The target is L-dopachrome isomerase from Trichomonas vaginalis, and the sequence used may represent one domain of the protein.

Target sequence: MPALVIKTNAKFTEEEKSKATEELGNIVSKVLGKPISYVMVTLEDGVAVRFGGSDEKAAFMSLMSIGGLNRAVNKRASAALTKWFTDHGFQGDRIYIVFNPKSAEDWGFNGDTFA

The site combines nonpolar side chains (Met1, Tyr38, Ile66, Phe109 and Phe114) with a loop formed by Gly33, Lys34 and Pro35. The binder is a 93-residue minibinder that meets this surface through helices 2, 3 and 5.

Starting design: SVEEEGRRALLEILGQGLSESEIRTKAMIAEVRLESKYGVDFGARRLSIPEEDREALARAALERVRRAAASGEDEVELDLSEMALVFYILQSQ

Here is the predicted structure of the unmutated complex.
Amino acid sequence: MPALVIKTNAKFTEEEKSKATEELGNIVSKVLGKPISYVMVTLEDGVAVRFGGSDEKAAFMSLMSIGGLNRAVNKRASAALTKWFTDHGFQGDRIYIVFNPKSAEDWGFNGDTFA
Amino acid sequence: SVEEEGRRALLEILGQGLSESEIRTKAMIAEVRLESKYGVDFGARRLSIPEEDREALARAALERVRRAAASGEDEVELDLSEMALVFYILQSQ
């Protein structure tokens, strides 16, 4: 059950947000081998970000998942997610991605947990 | 074993006359619970199969489970990779 949370000081049009969340969701689904139907992507743009003392374009992402996160997968996910952002005008060295493995008991869905 | 428990879960899910939405949700929950209990990564299992082969293999395995469920069988021939594909296709509908 993956969720990708994104915060950035860049600004996207509504059309760009729709496309970004779709494409990033497909990347997460492909990298984890998990069905797209339960991938959530949230994009919060236009927020204050300072990194390395600079407010130049930057992005912070958190990828949470029940299962599927490990050393090898995280490297591939970082590469694929970073590539999407560099294709859209970001610098790769201004992108942080944090990988947050979760247990089934800590993930609520439809009024219950996955435990 | 994960194989025995997974086969039983799929037979139960597909043998109850549930809607596609209900099957999708129950398949999702069963997959996650099996992964958690046994430390199995069904996503990785699916990714080990060439992408061009996944849909055909998934549909063939799903048909096998559907036939067994319809016949009231409590067993079905389904290895772990086929199981991963069946869980995936049920969640993609």

All structures and outcomes here are computed, so the effects on binding, however reasonable they look, have not been measured. Each variant is made from and compared with the reference, the best design up to that point.

## Variant 1: V32L/E35Q/Y88W

In binder helix 2, Val32 packs against target Met1, Ile66 and Phe114, and Glu35 forms a salt bridge with target Lys34. Tyr88, in helix 5, rests on target Pro35. The triple variant scores below the reference and has no reliable pose. Added bulk or the lost charge could be responsible, but the edits cannot be separated.

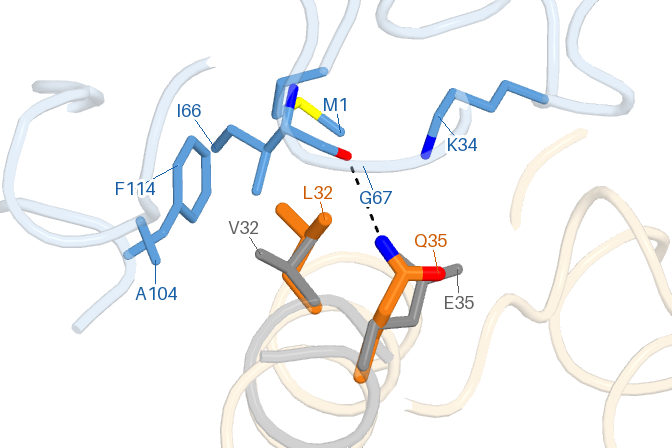
V32L/E35Q near target Met1, Lys34, Ile66 and Phe114, with old side chains in gray, new ones in orange and target residues in blue. These views use one predicted model apiece and draw its polar contacts as dashes; the text counts only contacts that most of the models share.

## Variant 2: R24Y

Arg24, in binder helix 2, only grazes target Ser37. With tyrosine here, the design is predicted to bind more weakly. Its placement on the target is uncertain, and so slight an original contact does not explain the result.

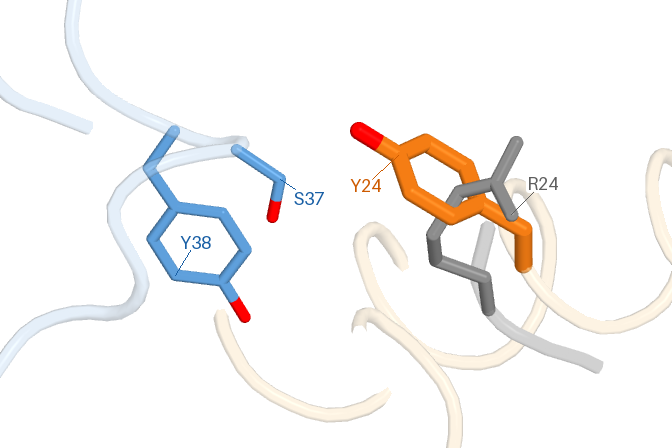
R24Y beside target Ser37 and Tyr38.

## Variant 3: G43D

Gly43, in binder helix 3, makes marginal contact with target Leu32 and Gly33. Aspartate gives a predicted loss, and no dependable complex emerges. A side chain may crowd a spot where glycine lets the backbones approach closely.

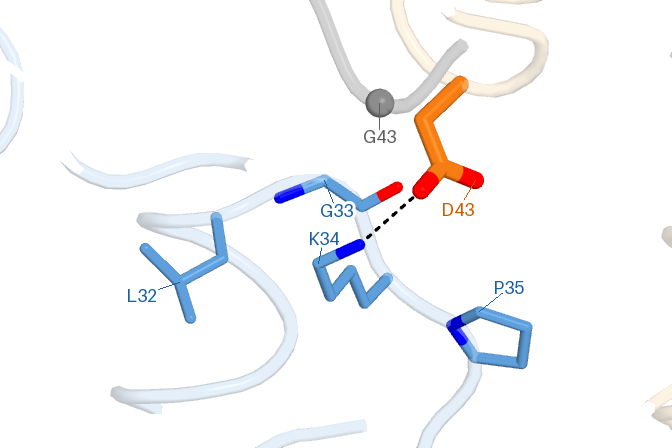
G43D beside target Leu32, Gly33, Lys34 and Pro35.

## Variant 4: S36A/G43M/R46H

Binder Ser36, in helix 2, brushes target Ala104. In helix 3, Gly43 lies by target Leu32 and Gly33, and Arg46 hydrogen-bonds to the Gly33 backbone. The combination is inferior by the score and cannot be placed with confidence. Crowding at position 43 is again possible, although no edit is isolated.

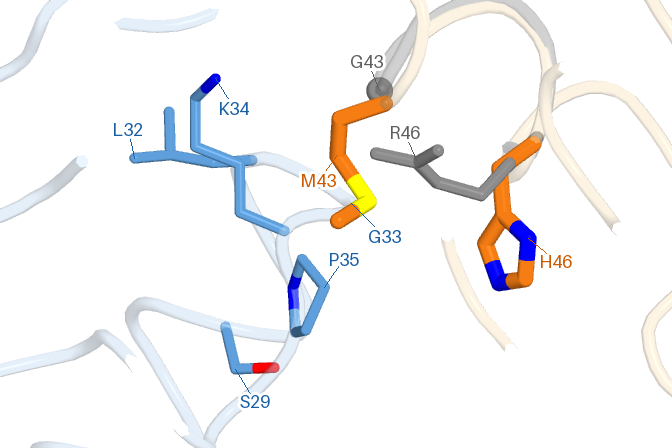
G43M/R46H, laid onto the earlier design's pose, near target Leu32, Gly33 and Lys34.

## Variant 5: V32L/G43S/Q91R

Binder Val32 contacts target Met1, Ile66 and Phe114, while Gly43 borders target Leu32 and Gly33. Gln91, in helix 5, packs against target Pro35 and Tyr38 and makes a backbone hydrogen bond with Ser37. This variant is a poorer predicted binder, with an unresolved pose. Every edit enlarges a side chain, so any of them might obstruct the fit.

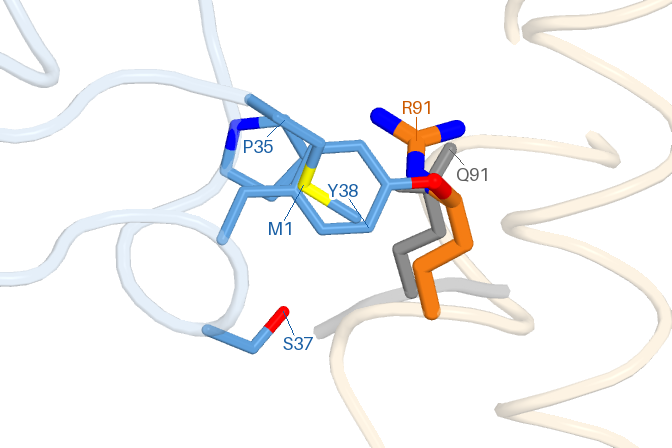
Q91R near target Met1, Pro35, Ser37 and Tyr38.

## Variant 6: L47G

Leu47, in binder helix 3, lies against target Gly33. The glycine variant scores below the reference and lacks a trustworthy pose. The edit probably removes useful cover from the target loop, and glycine may also loosen the helix.

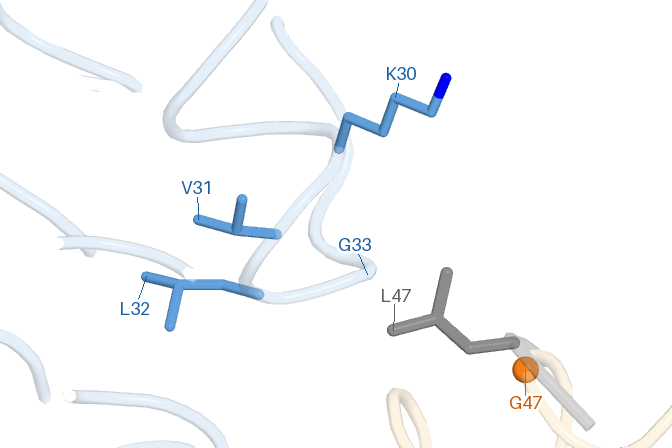
L47G beside target Lys30, Val31, Leu32 and Gly33.

## Variant 7: Q91N

This edit shortens binder Gln91, which contacts target Pro35, Ser37 and Tyr38, by one methylene group. The result is a predicted gain. Asn91 keeps those contacts and adds a hydrogen bond to target Tyr38, while binder Tyr88 gains packing against target Lys34. The shorter amide may let helix 5 settle more closely. Q91N is carried forward.

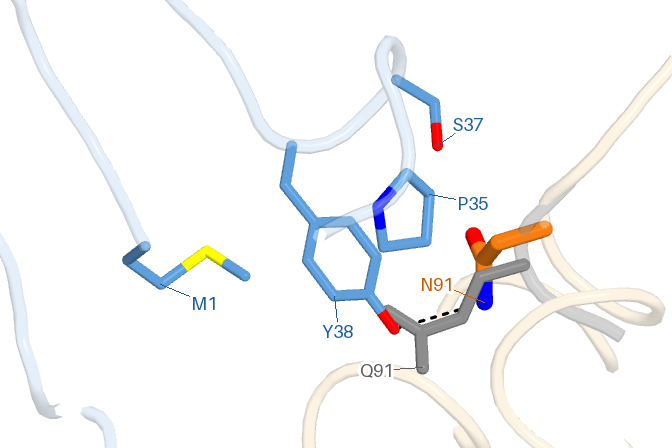
Q91N near target Pro35, Ser37 and Tyr38.

## Variant 8: G43Q

Glutamine replaces binder Gly43, which lightly touches target Leu32 and Gly33. The variant scores far below the reference, and its binding position is undetermined. Since glutamine is neutral, the trouble at this position is more likely size than charge alone.

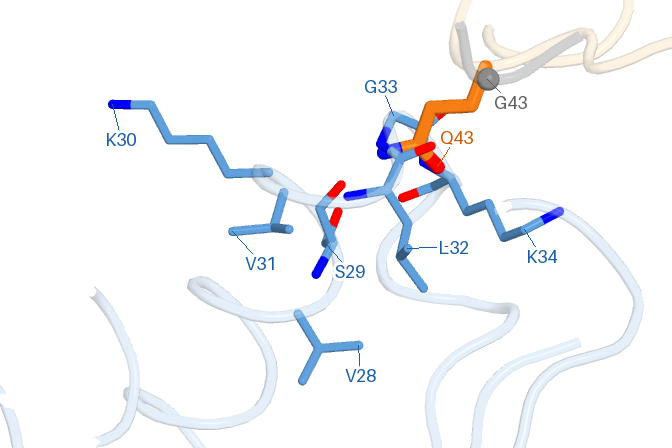
G43Q, laid onto the earlier design's pose, beside target Val31, Leu32 and Gly33.

## Variant 9: L47K/Y88A/N91Q

Binder Leu47 covers target Gly33, Tyr88 packs against target Lys34 and Pro35, and Asn91 engages target Pro35, Ser37 and Tyr38. Changing all three causes a large predicted loss, with no credible pose. The variant charges a nonpolar position, removes an aromatic ring and undoes Q91N, and each change could contribute.

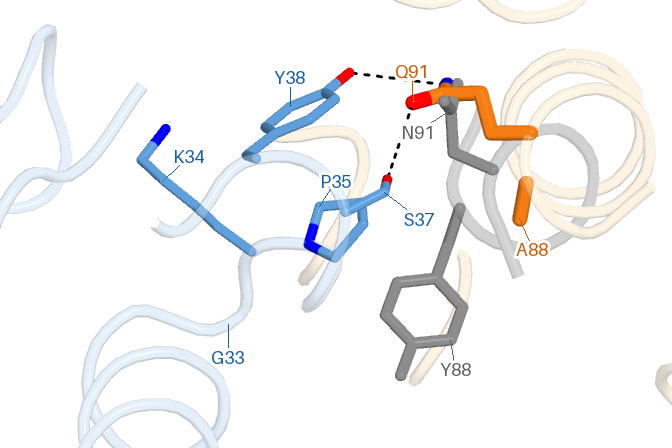
Y88A/N91Q near target Lys34, Pro35, Ser37 and Tyr38.

## Variant 10: L47A

Binder Leu47, the partner of target Gly33, is trimmed to a methyl group. The design is predicted to bind much more weakly and has no well-defined placement. Alanine suits helices, so this result and L47G together point to lost nonpolar bulk more than to helix flexibility.

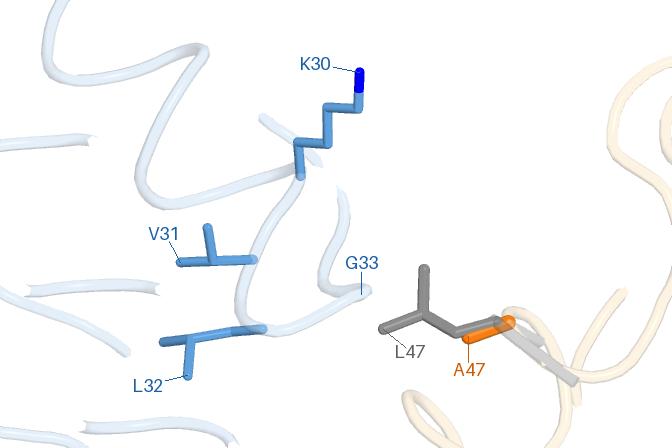
L47A beside target Val31, Leu32 and Gly33.

## Variant 11: R46E

Binder Arg46 donates a hydrogen bond to the backbone of target Gly33. The charge reversal is far inferior by the score, and the complex is not reliably modelled. Glutamate cannot act as a donor, and its negative charge may be repelled by the loop's carbonyl oxygens.

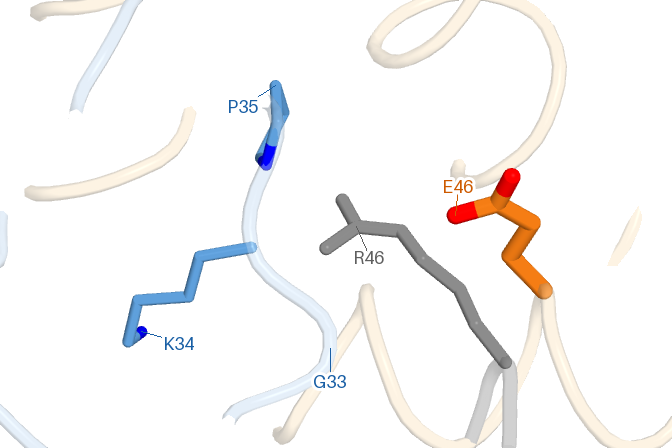
R46E beside target Gly33, Lys34 and Pro35.

## Variant 12: V32A

Binder Val32 sits against target Met1, Ile66 and Phe114. The alanine variant is a better predicted binder. Ala32 reaches the same residues, and binder Ser36 now packs against target Ala104 and hydrogen-bonds to its backbone. Binder Arg33 gives up a salt bridge with target Asp112 and hydrogen bonds to the backbone of Thr113 and Phe114. The smaller side chain probably lets helix 2 seat differently, with a net benefit. V32A joins the reference.

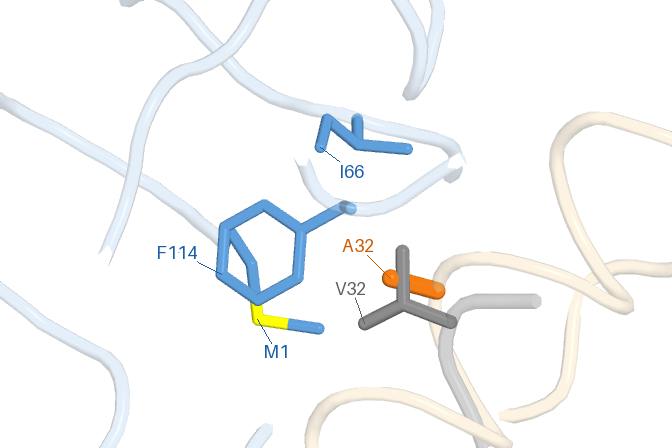
V32A against target Met1, Ile66 and Phe114.

## Variant 13: D74S

Asp74 lies in a binder loop and has no persistent contact with the target. With serine, the score is essentially unchanged. Ser74 also stays clear of the target, which probably accounts for the lack of effect. The edit is not retained.

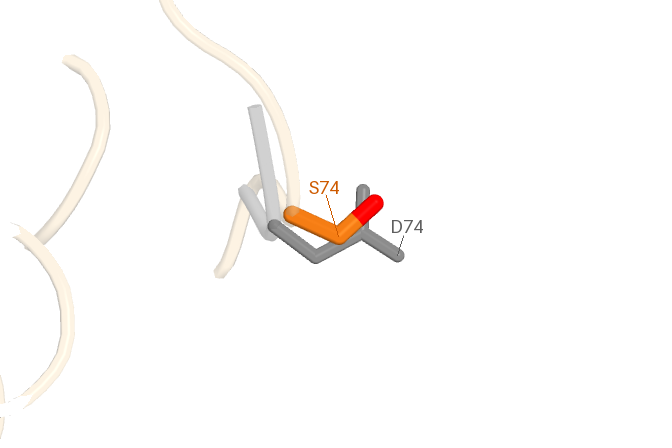
D74S, with no target residue close enough to be drawn.

## Variant 14: R24A/T25D/S71A

In the current reference, neither binder Arg24 (helix 2) nor Ser71 (helix 4) makes steady target contact, and Thr25 (helix 2) just reaches target Phe109. The variant is superior by the score. Asp25 packs against Phe109, both alanines remain off the target, and binder Asn91 loses its hydrogen bond to target Tyr38. The new packing may help, as may alanine's preference for helices, but no single edit can be credited. All three are carried forward.

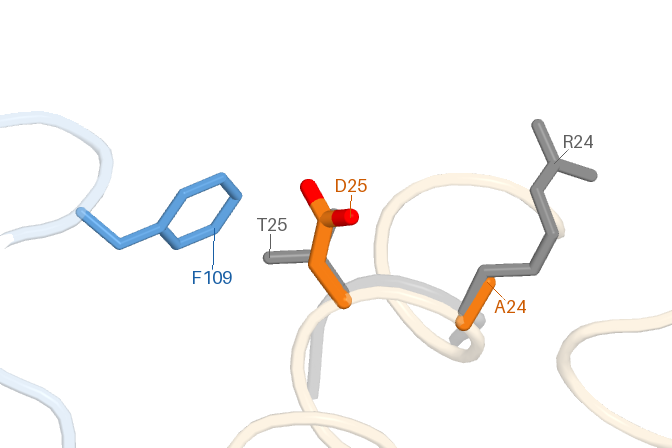
R24A/T25D with target Phe109.

## Variant 15: R46H

Histidine alone now replaces binder Arg46, the hydrogen-bond donor to target Gly33. The variant scores about level with the reference. His46 only skims Gly33, while binder Tyr88 gains packing against that residue. The hydrogen bond thus appears dispensable, which suggests that R46E suffers mainly from its negative charge. Arg46 stays in the reference.

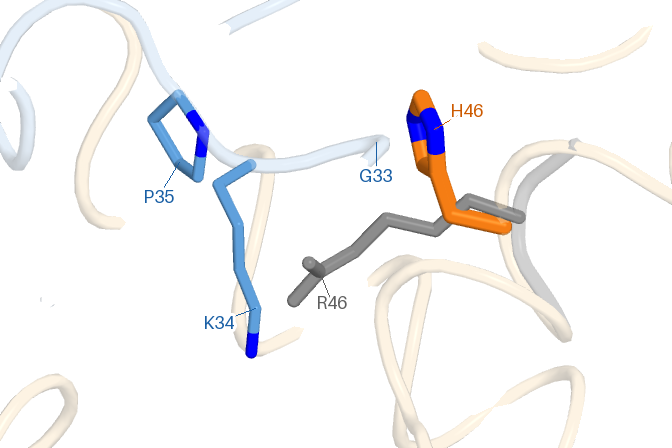
R46H beside target Gly33, Lys34 and Pro35.

## Variant 16: A44L

Ala44, in binder helix 3, has only faint contact with target Leu32. Leucine brings a large predicted loss. Its contact with the target is just as faint, so the interface offers no explanation. The larger side chain might disturb the binder's own packing.

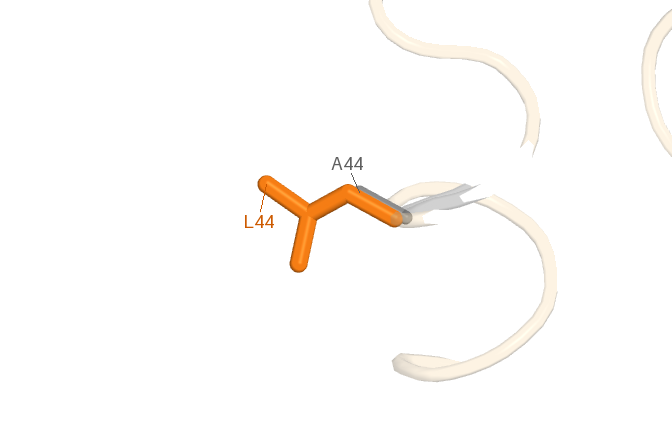
A44L, with no target residue close enough to be drawn.

## Variant 17: A32V

Valine is restored in place of binder Ala32, which contacts target Met1, Ile66 and Phe114. The design scores below the reference. Val32 touches the same residues, but binder Ser36 loses both its packing and its hydrogen bond with target Ala104. This mirrors variant 12 and supports the inference that a small residue at position 32 lets Ser36 reach the target.

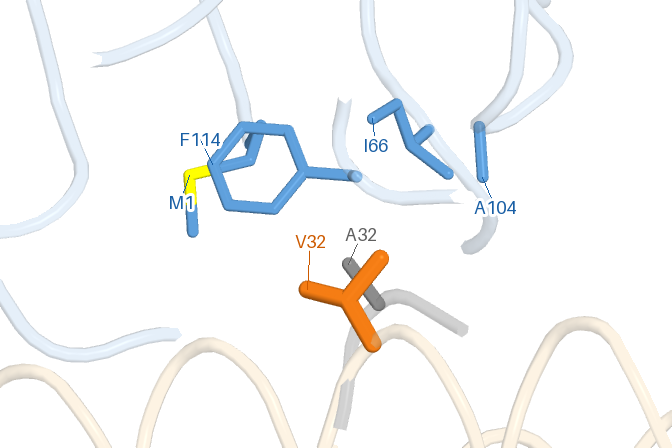
A32V near target Met1, Ile66, Ala104 and Phe114.

## Variant 18: G43Q

Binder Gly43, still at the edge of target Leu32 and Gly33, is changed to glutamine in the updated reference. The variant is a much poorer predicted binder. Gln43 hydrogen-bonds to the backbone of target Val31 and Gly33, but the pose shifts. Binder Asp25 and Asp41 gain hydrogen bonds to target Tyr38 and Asn70, respectively. Meanwhile, binder Met28 leaves target Phe109 and Phe114, and binder Glu31 loses its hydrogen bond to Tyr38. Making room for glutamine apparently costs packing that the new polar contacts do not repay.

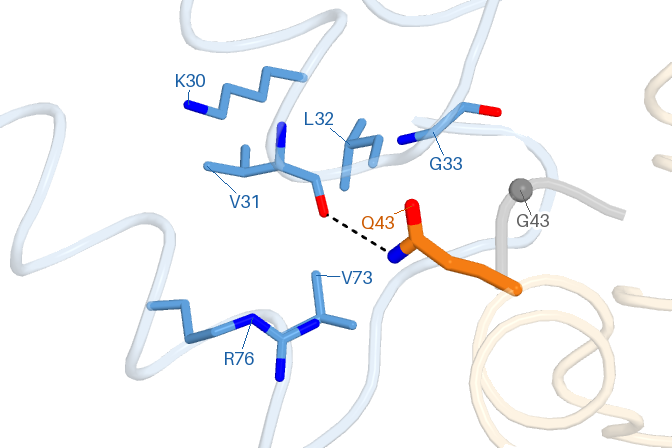
G43Q near target Lys30, Val31, Leu32 and Gly33.

## Variant 19: M28I

Met28, in binder helix 2, packs among target Met1, Tyr38, Phe109 and Phe114. The isoleucine variant scores far below the reference and yields no convincing pose. Both residues are nonpolar, so shape is the likely cause. Flexible methionine can extend between aromatic rings, whereas isoleucine is shorter and branches next to the backbone.

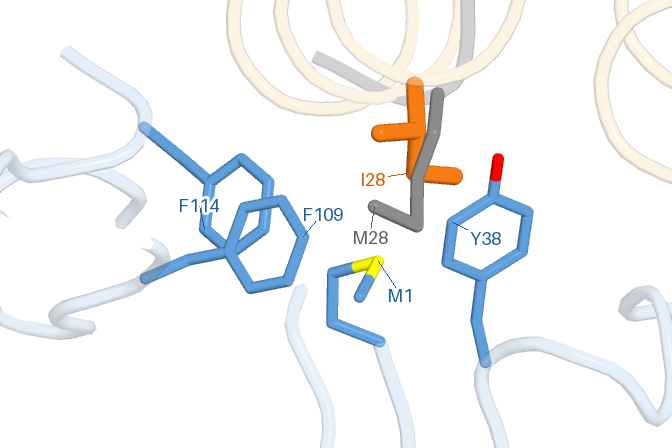
M28I among target Met1, Tyr38, Phe109 and Phe114.

## The final design

The best design is variant 14, which carries R24A/T25D/V32A/S71A/Q91N relative to the start. It scores far above the starting design, and its interface is predicted with confidence.

Final sequence: SVEEEGRRALLEILGQGLSESEIADKAMIAEARLESKYGVDFGARRLSIPEEDREALARAALERVRRAAAAGEDEVELDLSEMALVFYILNSQ

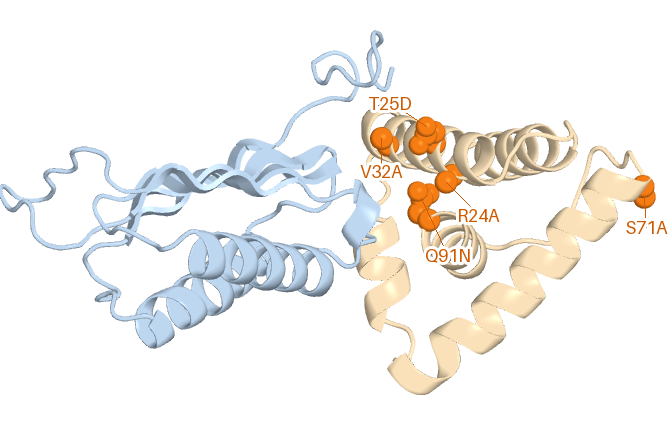
The final complex, with the target in pale blue, the binder in pale orange and the side chains that differ from the start as orange spheres.

## What the predictions favor

Binder helix 2 carries the contact with the target's nonpolar patch. The predictions favor a long, flexible side chain at position 28, where methionine reaches target Met1, Tyr38, Phe109 and Phe114. They favor a small one at position 32, where alanine appears to let binder Ser36 meet target Ala104. Around these, binder Asp25 and Ile29 pack against target Phe109 and Phe114, respectively. Binder Glu31 hydrogen-bonds to target Tyr38, Arg33 bonds to the backbone of target Ala115, and Glu35 pairs with target Lys34. None of these surrounding positions is tested alone.

Along the target's Gly33 loop, the preferred helix 3 has glycine at 43, alanine at 44 and leucine's nonpolar bulk at 47, with either arginine or histidine at 46. In helix 5, asparagine is favored over glutamine at 91, beside target Pro35, Ser37 and Tyr38. Binder Tyr88 covers target Lys34 and Pro35, although its contribution is not isolated.

The changes to avoid are a side chain at 43, extra bulk at 32 or 44, isoleucine at 28, a negative charge at 46, a trimmed side chain at 47 and tyrosine at 24. Overall, the predictions favor a close fit of helix 2 against the nonpolar patch over additional hydrogen bonds that displace it.